# Recognizing a helical surface of Gin

The binder in this study covers a mostly helical surface of Gin, an inhibitor of sigma-G from Bacillota. Aliphatic, aromatic and sulfur-containing side chains line this surface, with lysines around them. An 80-residue minibinder meets it chiefly through its second and third helices. All structures and binding effects described here are computed, and none is measured.

Target sequence: MKEVHCAICSKKVINDEVAMNLKVLGKQIGIIRCYDCLAAVMNCSTAKLTELSEYYKSSGCNLFKVNYLQ

Starting binder sequence: ENEFEISREVLDEVIARIAPKLSPKRAEIVERMARGAEDDGEPPSVAFKAMLLFLSDEEQSEIAQLFREILNEILREARR

The two are predicted to dock like this:
Amino acid sequence: MKEVHCAICSKKVINDEVAMNLKVLGKQIGIIRCYDCLAAVMNCSTAKLTELSEYYKSSGCNLFKVNYLQ
Amino acid sequence: ENEFEISREVLDEVIARIAPKLSPKRAEIVERMARGAEDDGEPPSVAFKAMLLFLSDEEQSEIAQLFREILNEILREARR
């Protein structure tokens, strides 16, 4: 199984966290941040990131349909 | 709430007007979320709602005012 770790704090990330990085920081980004570290960059809460990812999944964003961890 | 069917032209105009009111980093993020929407399979209404979910209550109030101004401008142009 493929694992992705936060470039900042090294915690293991879930698929939605990878997708969110690509959506808000750019598809060409070479590092992935967990929600805690991503929220700091975006100056928002992790609750907002969770809400936003659920919205993107329910509304059909193609980035959230990809399995990055397999 | 205010779920409107909007065109990409309206979305682009809202973003162009709100971006100067945001911090540089937050403006960059909002622009990227919206600019990528077409490639990511998102209609403009999805991109608009995602932007609203990201923004603070204060920033959303700014958008409501801007959205009304943009619609008024479009209606004036459409009459002719």

Every mutation is in the binder. Each trial is compared with the baseline, the best design so far, which is initially the starting binder.

## Trial 1: glycine in place of Glu1, arginine in place of Phe54, glutamine in place of Arg80

The predicted effect on binding is a large loss, and no reliable complex emerges. The binder's terminal residues have no lasting target contact, whereas its Phe54 rests against target Met42, Cys44 and Leu52. Putting a charge in that nonpolar patch is the likeliest cause, though the mutations are not separated here.

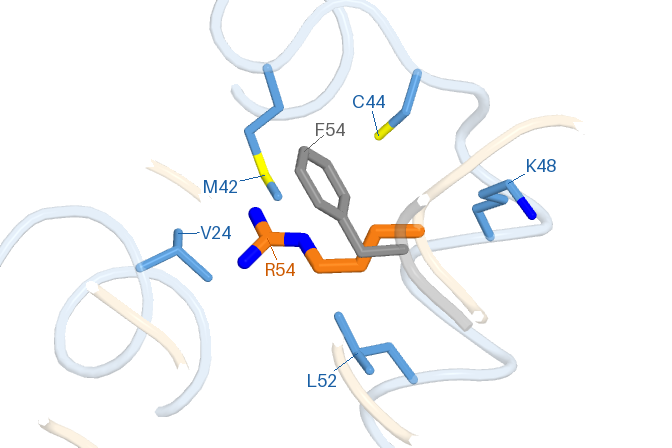
Arginine in place of Phe54, overlaid on the baseline pose near target Met42, Cys44 and Leu52, with the old side chain gray, the new one orange and target residues blue. Dashes in these pictures mark polar contacts in a single prediction; the text follows the consensus of the predictions, so the two can differ.

## Trial 2: arginine in place of Phe54

With arginine alone, the modelled complex appears far less stable than the baseline, again without a dependable pose. This mutation is therefore sufficient for the loss. Burying arginine's charged group strips it of water, and the methionine, cysteine and leucine of the target probably offer little in return.

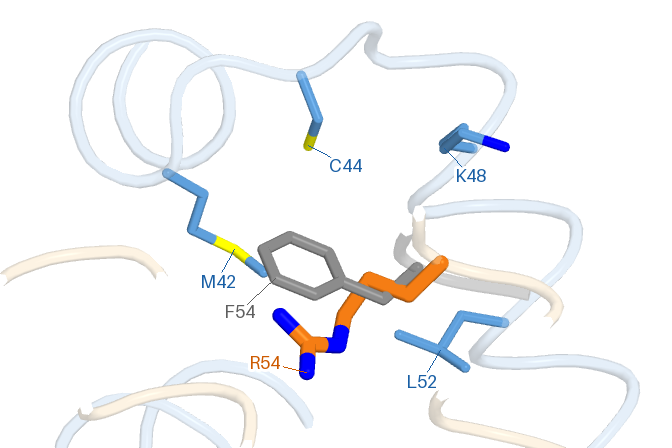
Arginine in place of Phe54, overlaid on the baseline pose beside target Met42, Cys44, Lys48 and Leu52.

## Trial 3: tyrosine in place of Glu42

Predicted affinity with tyrosine is about maintained, and the baseline stays. Glutamate forms a salt bridge with target Lys23 and touches target Tyr56 and Cys61. Tyrosine keeps these neighbors, both hydrogen-bonding to the lysine and lying against it, which may compensate for the missing charge. Elsewhere, binder Met33 loses its contacts and binder Arg32 reaches target Gly26.

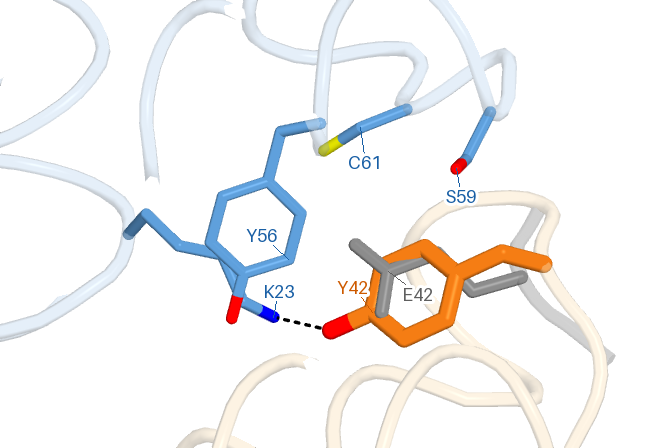
Tyrosine in place of Glu42, with target Lys23, Tyr56, Ser59 and Cys61.

## Trial 4: valine in place of Ile29

Valine is expected to make the binder less sticky toward Gin. It still touches target Val24 and Met42, but is a carbon shorter and may fill the space less well. Nearby, binder Arg32 trades its hydrogen bond to the target's Val24 backbone for contact with Gly26, and binder Met33 disengages.

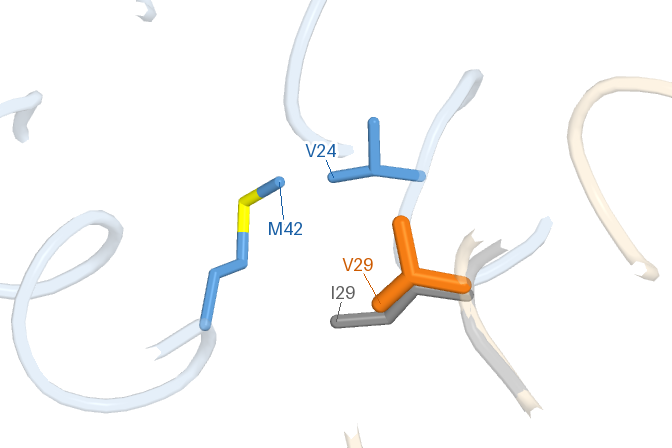
Valine in place of Ile29, with target Val24 and Met42.

## Trial 5: isoleucine in place of Met33

Introducing isoleucine lowers the predicted affinity. It retains methionine's contact with target Val24 but not the backbone hydrogen bond to target Lys23. Binder Ile29, Asp40 and Glu42 also lose contacts, while Arg32 and Val46 gain some. A stiffer, branched side chain may shift how the helix sits.

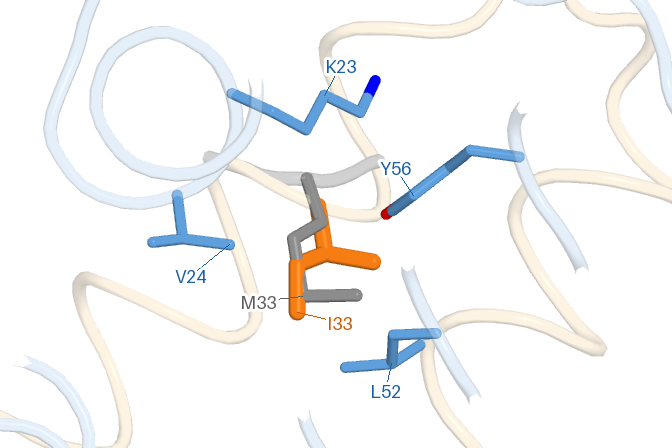
Isoleucine in place of Met33, with target Lys23, Val24, Leu52 and Tyr56.

## Trial 6: glutamine in place of Val46

For binding Gin, glutamine is predicted to leave the binder on par with the baseline, and it is not kept. Valine lies against target Tyr55 and Ser59. Glutamine keeps the serine contact and exchanges packing on the tyrosine for a backbone hydrogen bond, while binder Ser56 gains a hydrogen bond to target Lys48. The changes seem to balance.

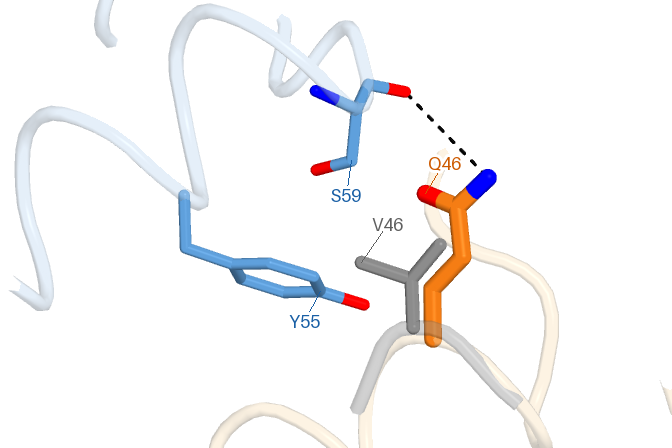
Glutamine in place of Val46, with target Tyr55 and Ser59.

## Trial 7: isoleucine in place of Ala50

The computed verdict on isoleucine is a loss of binding. It touches target Tyr55 and Tyr56, just as alanine does, while binder Leu53 loses contact with target Glu51. The added bulk finds no new partner and may hold the helix away from the surface.

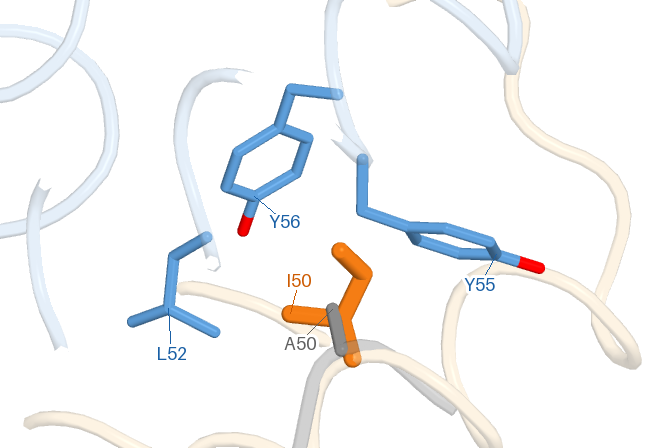
Isoleucine in place of Ala50, with target Leu52, Tyr55 and Tyr56.

## Trial 8: tyrosine in place of Ala50

Carrying tyrosine, the complex is predicted to be far less stable, and its geometry is uncertain. Taken with isoleucine, this suggests that the space against target Tyr55 and Tyr56 suits a methyl group and has no room for a ring.

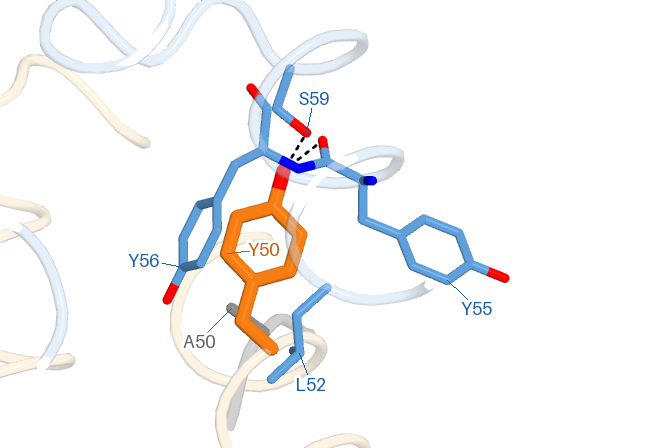
Tyrosine in place of Ala50, with target Leu52, Tyr55, Tyr56 and Ser59.

## Trial 9: glutamate in place of Met33, lysine in place of Gly36, tyrosine in place of Asp40

Computed affinity falls sharply with this combination, leaving no trustworthy pose. In the baseline, Asp40 forms salt bridges with target Lys23 and Lys27 and hydrogen-bonds with target Asn62. Tyrosine removes that charge, lysine adds a positive one near target Lys23, and glutamate replaces a nonpolar neighbor of target Val24. Any of these could contribute.

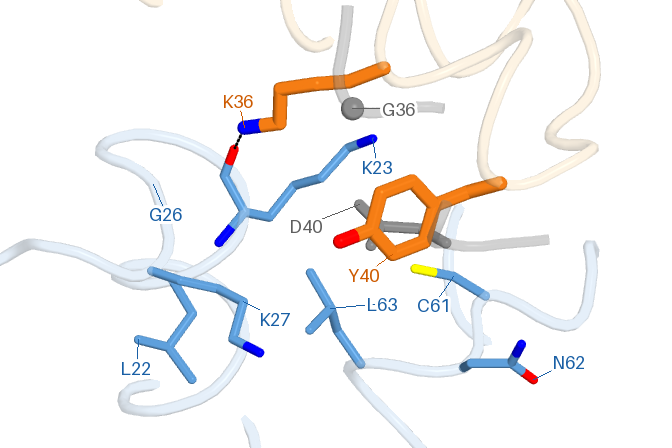
Tyrosine in place of Asp40 and lysine in place of Gly36, with target Lys23, Lys27, Asn62 and Leu63.

## Trial 10: tryptophan in place of Asp40, phenylalanine in place of Ala50, aspartate in place of Phe54

Together these render the modelled binder far less sticky, with no well-defined placement. They remove the acid facing the target's lysines, put a ring against its tyrosines and bring charge to its nonpolar patch. The last two echo earlier losses, but individual shares are unknown.

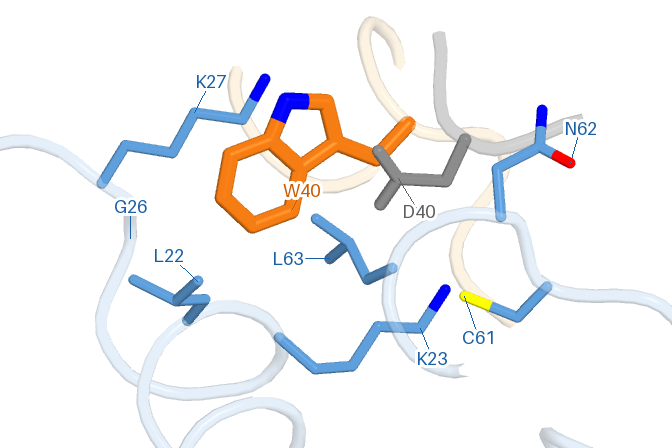
Tryptophan in place of Asp40, with target Lys23, Lys27, Asn62 and Leu63.

## Trial 11: glutamate in place of Met33, glutamate in place of Ala37, aspartate in place of Leu55

Introducing these acids greatly lowers predicted affinity, and no reliable pose results. Binder Ala37 and Leu55 only graze target Lys23 and Lys48, respectively, while Met33 touches target Val24. Nearby lysines apparently do not guarantee that acids will help, perhaps because the nonpolar side chains support packing or the binder's own fold.

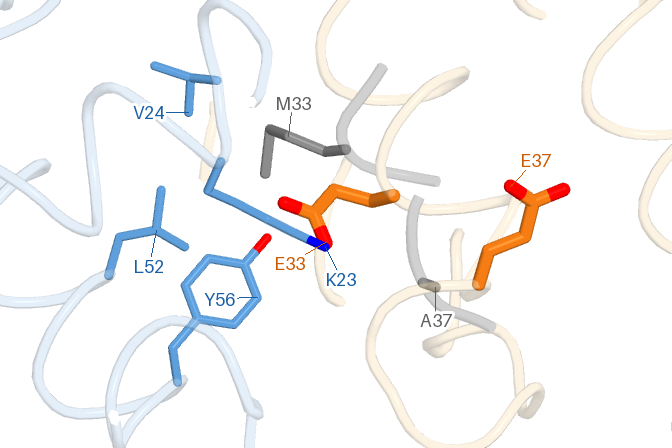
Glutamate in place of both Met33 and Ala37, overlaid on the baseline pose near target Lys23 and Val24.

## Trial 12: glutamate in place of Arg32, leucine in place of Val46, serine in place of Asp57

This set makes the binder superior in predicted binding, and it becomes the baseline. Arginine touches target Leu25 and hydrogen-bonds to the Val24 backbone, whereas glutamate lies along target Val24, Leu25 and Gly26. Leucine keeps valine's contacts, extends to target Tyr56 and adds a backbone hydrogen bond to Tyr55. Position 57 stays clear of the target.

Binder Asp39 gains a salt bridge with target Lys27, although Met33 disengages and Asp40 loses a backbone hydrogen bond with target Asn62. Broader packing and less positive charge near the target's lysines are plausible reasons, but no single mutation can take the credit.

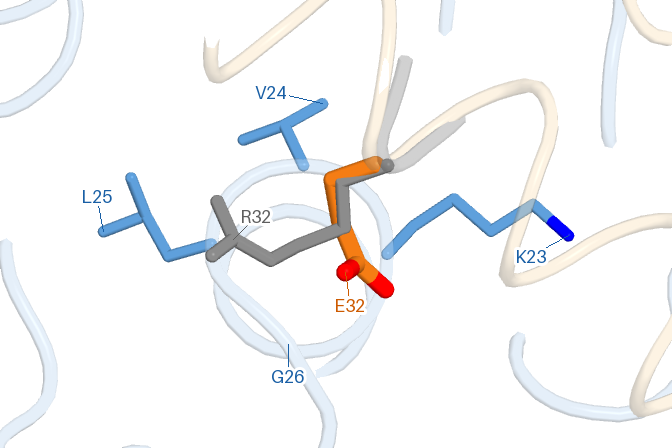
Glutamate in place of Arg32, with target Lys23, Val24, Leu25 and Gly26.

## Trial 13: methionine in place of Leu46

The binding prediction for methionine is essentially no change, so leucine stays. Methionine reproduces its contacts with target Tyr55, Tyr56 and Ser59, though binder Leu55 loses a backbone hydrogen bond to target Lys48. The site seems to accept either nonpolar shape.

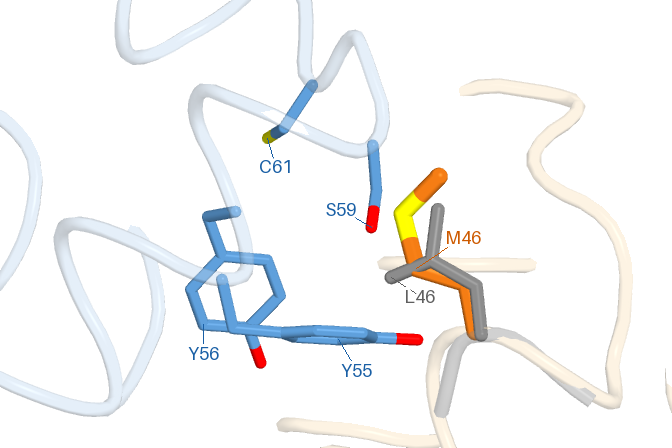
Methionine in place of Leu46, with target Tyr55, Tyr56, Ser59 and Cys61.

## Trial 14: aspartate in place of Glu32, glutamine in place of Glu42, methionine in place of Leu53

With these mutations, the computed complex appears far less stable and has no dependable pose. Aspartate shortens the side chain along target Val24 to Gly26, glutamine cannot form a salt bridge with target Lys23, and methionine reshapes the contact with target Leu52 and Tyr55. Since tyrosine is tolerated at position 42 of the starting binder, lost charge alone is a doubtful explanation.

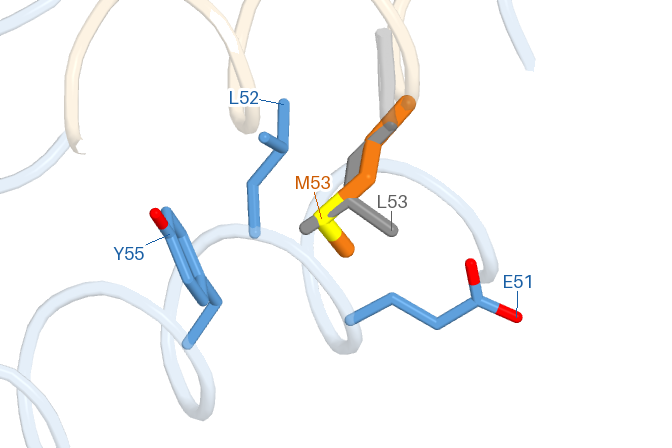
Methionine in place of Leu53, with target Glu51, Leu52 and Tyr55.

## Trial 15: valine in place of Leu46, glycine in place of Lys49, tyrosine in place of Phe54

Predicted affinity decreases steeply with this set, and the binder's placement is uncertain. Valine and glycine shrink side chains that cover target Tyr55, and glycine can also weaken a helix. Tyrosine brings a hydroxyl toward target Met42 and Cys44. Valine is compatible with the starting complex, so it is unlikely to explain everything.

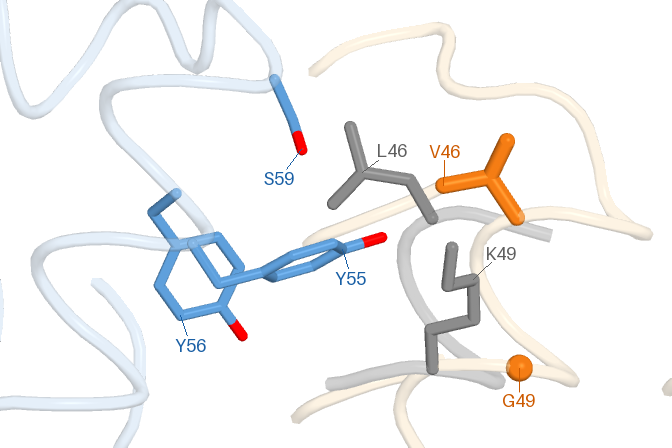
Valine in place of Leu46 and glycine in place of Lys49, overlaid on the baseline pose near target Tyr55, Tyr56 and Ser59.

## Trial 16: arginine in place of Lys25, arginine in place of Glu32, glutamate in place of Lys49

These mutations are expected to make the binder far less sticky. Positions 25 and 49 still touch target Val41 and Tyr55, respectively, and position 32 loses only target Gly26. Binder Asp39 loses its salt bridge with target Lys27 and binder Leu55 its hydrogen bond to target Lys48, while Asp40 gains contacts with target Asn62 and Leu63. The charge reversals may matter, but the contacts do not readily explain so large a loss.

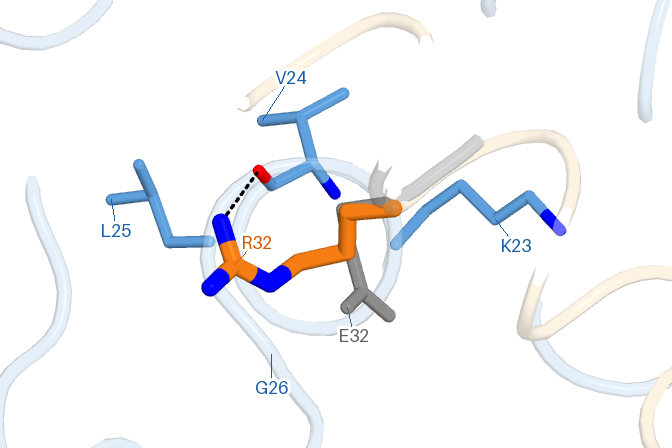
Arginine in place of Glu32, with target Lys23, Val24, Leu25 and Gly26.

## Trial 17: glycine in place of Glu1

Introducing glycine alone raises the predicted affinity, and this design becomes the baseline. Neither residue makes a lasting contact with Gin, so the interface offers no explanation. In trial 1, any such benefit is presumably masked by arginine at position 54.

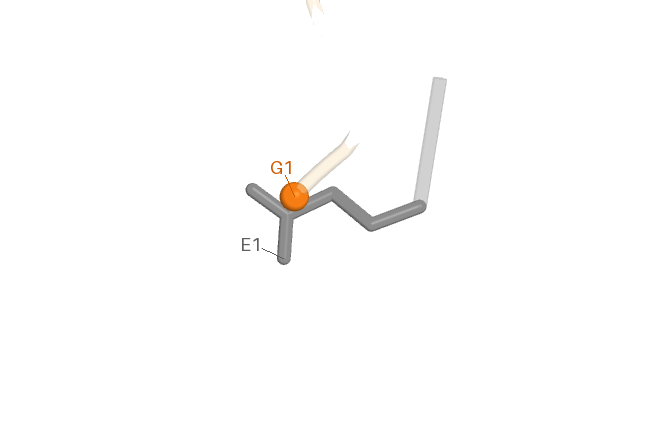
Glycine in place of Glu1, with no target residue near enough to be drawn.

## Trial 18: valine in place of Glu59, leucine in place of Gln60, glutamine in place of Arg80

In predicted binding, this set leaves the binder inferior to the baseline. Gln60 only brushes target Lys48, and none of the replacements holds a contact with the target. The nonpolar side chains gain no partner on Gin, but the contacts leave the loss unexplained.

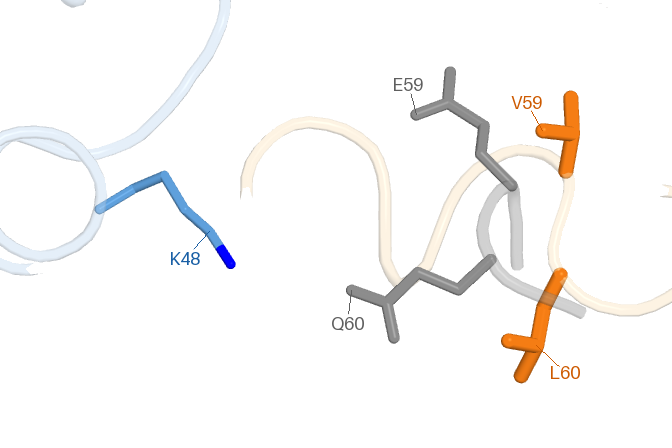
Leucine in place of Gln60 and valine in place of Glu59, with target Lys48.

## The final design

The best design comes from trial 17. It carries glycine in place of Glu1, glutamate in place of Arg32, leucine in place of Val46 and serine in place of Asp57. Its interface is modelled with confidence, and it is predicted to bind far better than the starting binder.

Final sequence: GNEFEISREVLDEVIARIAPKLSPKRAEIVEEMARGAEDDGEPPSLAFKAMLLFLSSEEQSEIAQLFREILNEILREARR

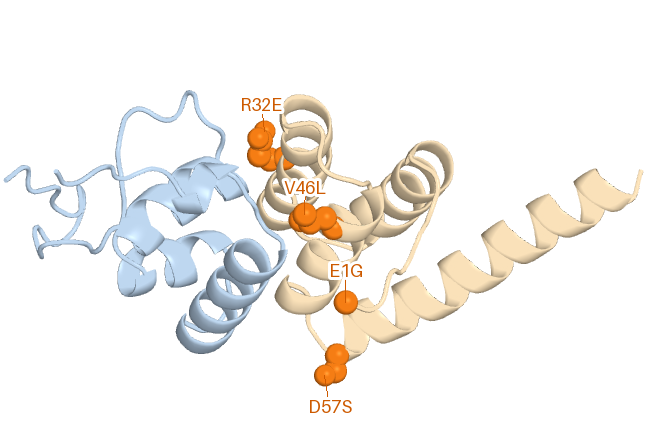
The whole final complex, with the target pale blue, the binder pale orange and side chains that differ from the start as orange spheres.

## What Gin wants from a binder

The predictions favor a closely fitted nonpolar face on the binder's third helix. Phenylalanine at 54 meets target Met42 and Cys44, while small alanine at 50 fits against target Tyr55 and Tyr56. Leucine or methionine at 46, with Lys49 and Leu53, completes the cover over Tyr55.

On the second helix, they favor isoleucine over valine at 29, against target Met42, whose backbone also hydrogen-bonds with binder Arg26. Glutamate at 32 lies along target Val24 to Gly26, though its benefit is seen only in combination. Binder Asp40 and Glu42 pair with target Lys27 and Lys23, respectively, and tyrosine appears an acceptable alternative at 42.

The predictions disfavor charge at 54, bulk at 50 and isoleucine at 33. Combinations that put an acid at 33 or an aromatic ring at 40 also fare poorly, though those mutations are never tested alone.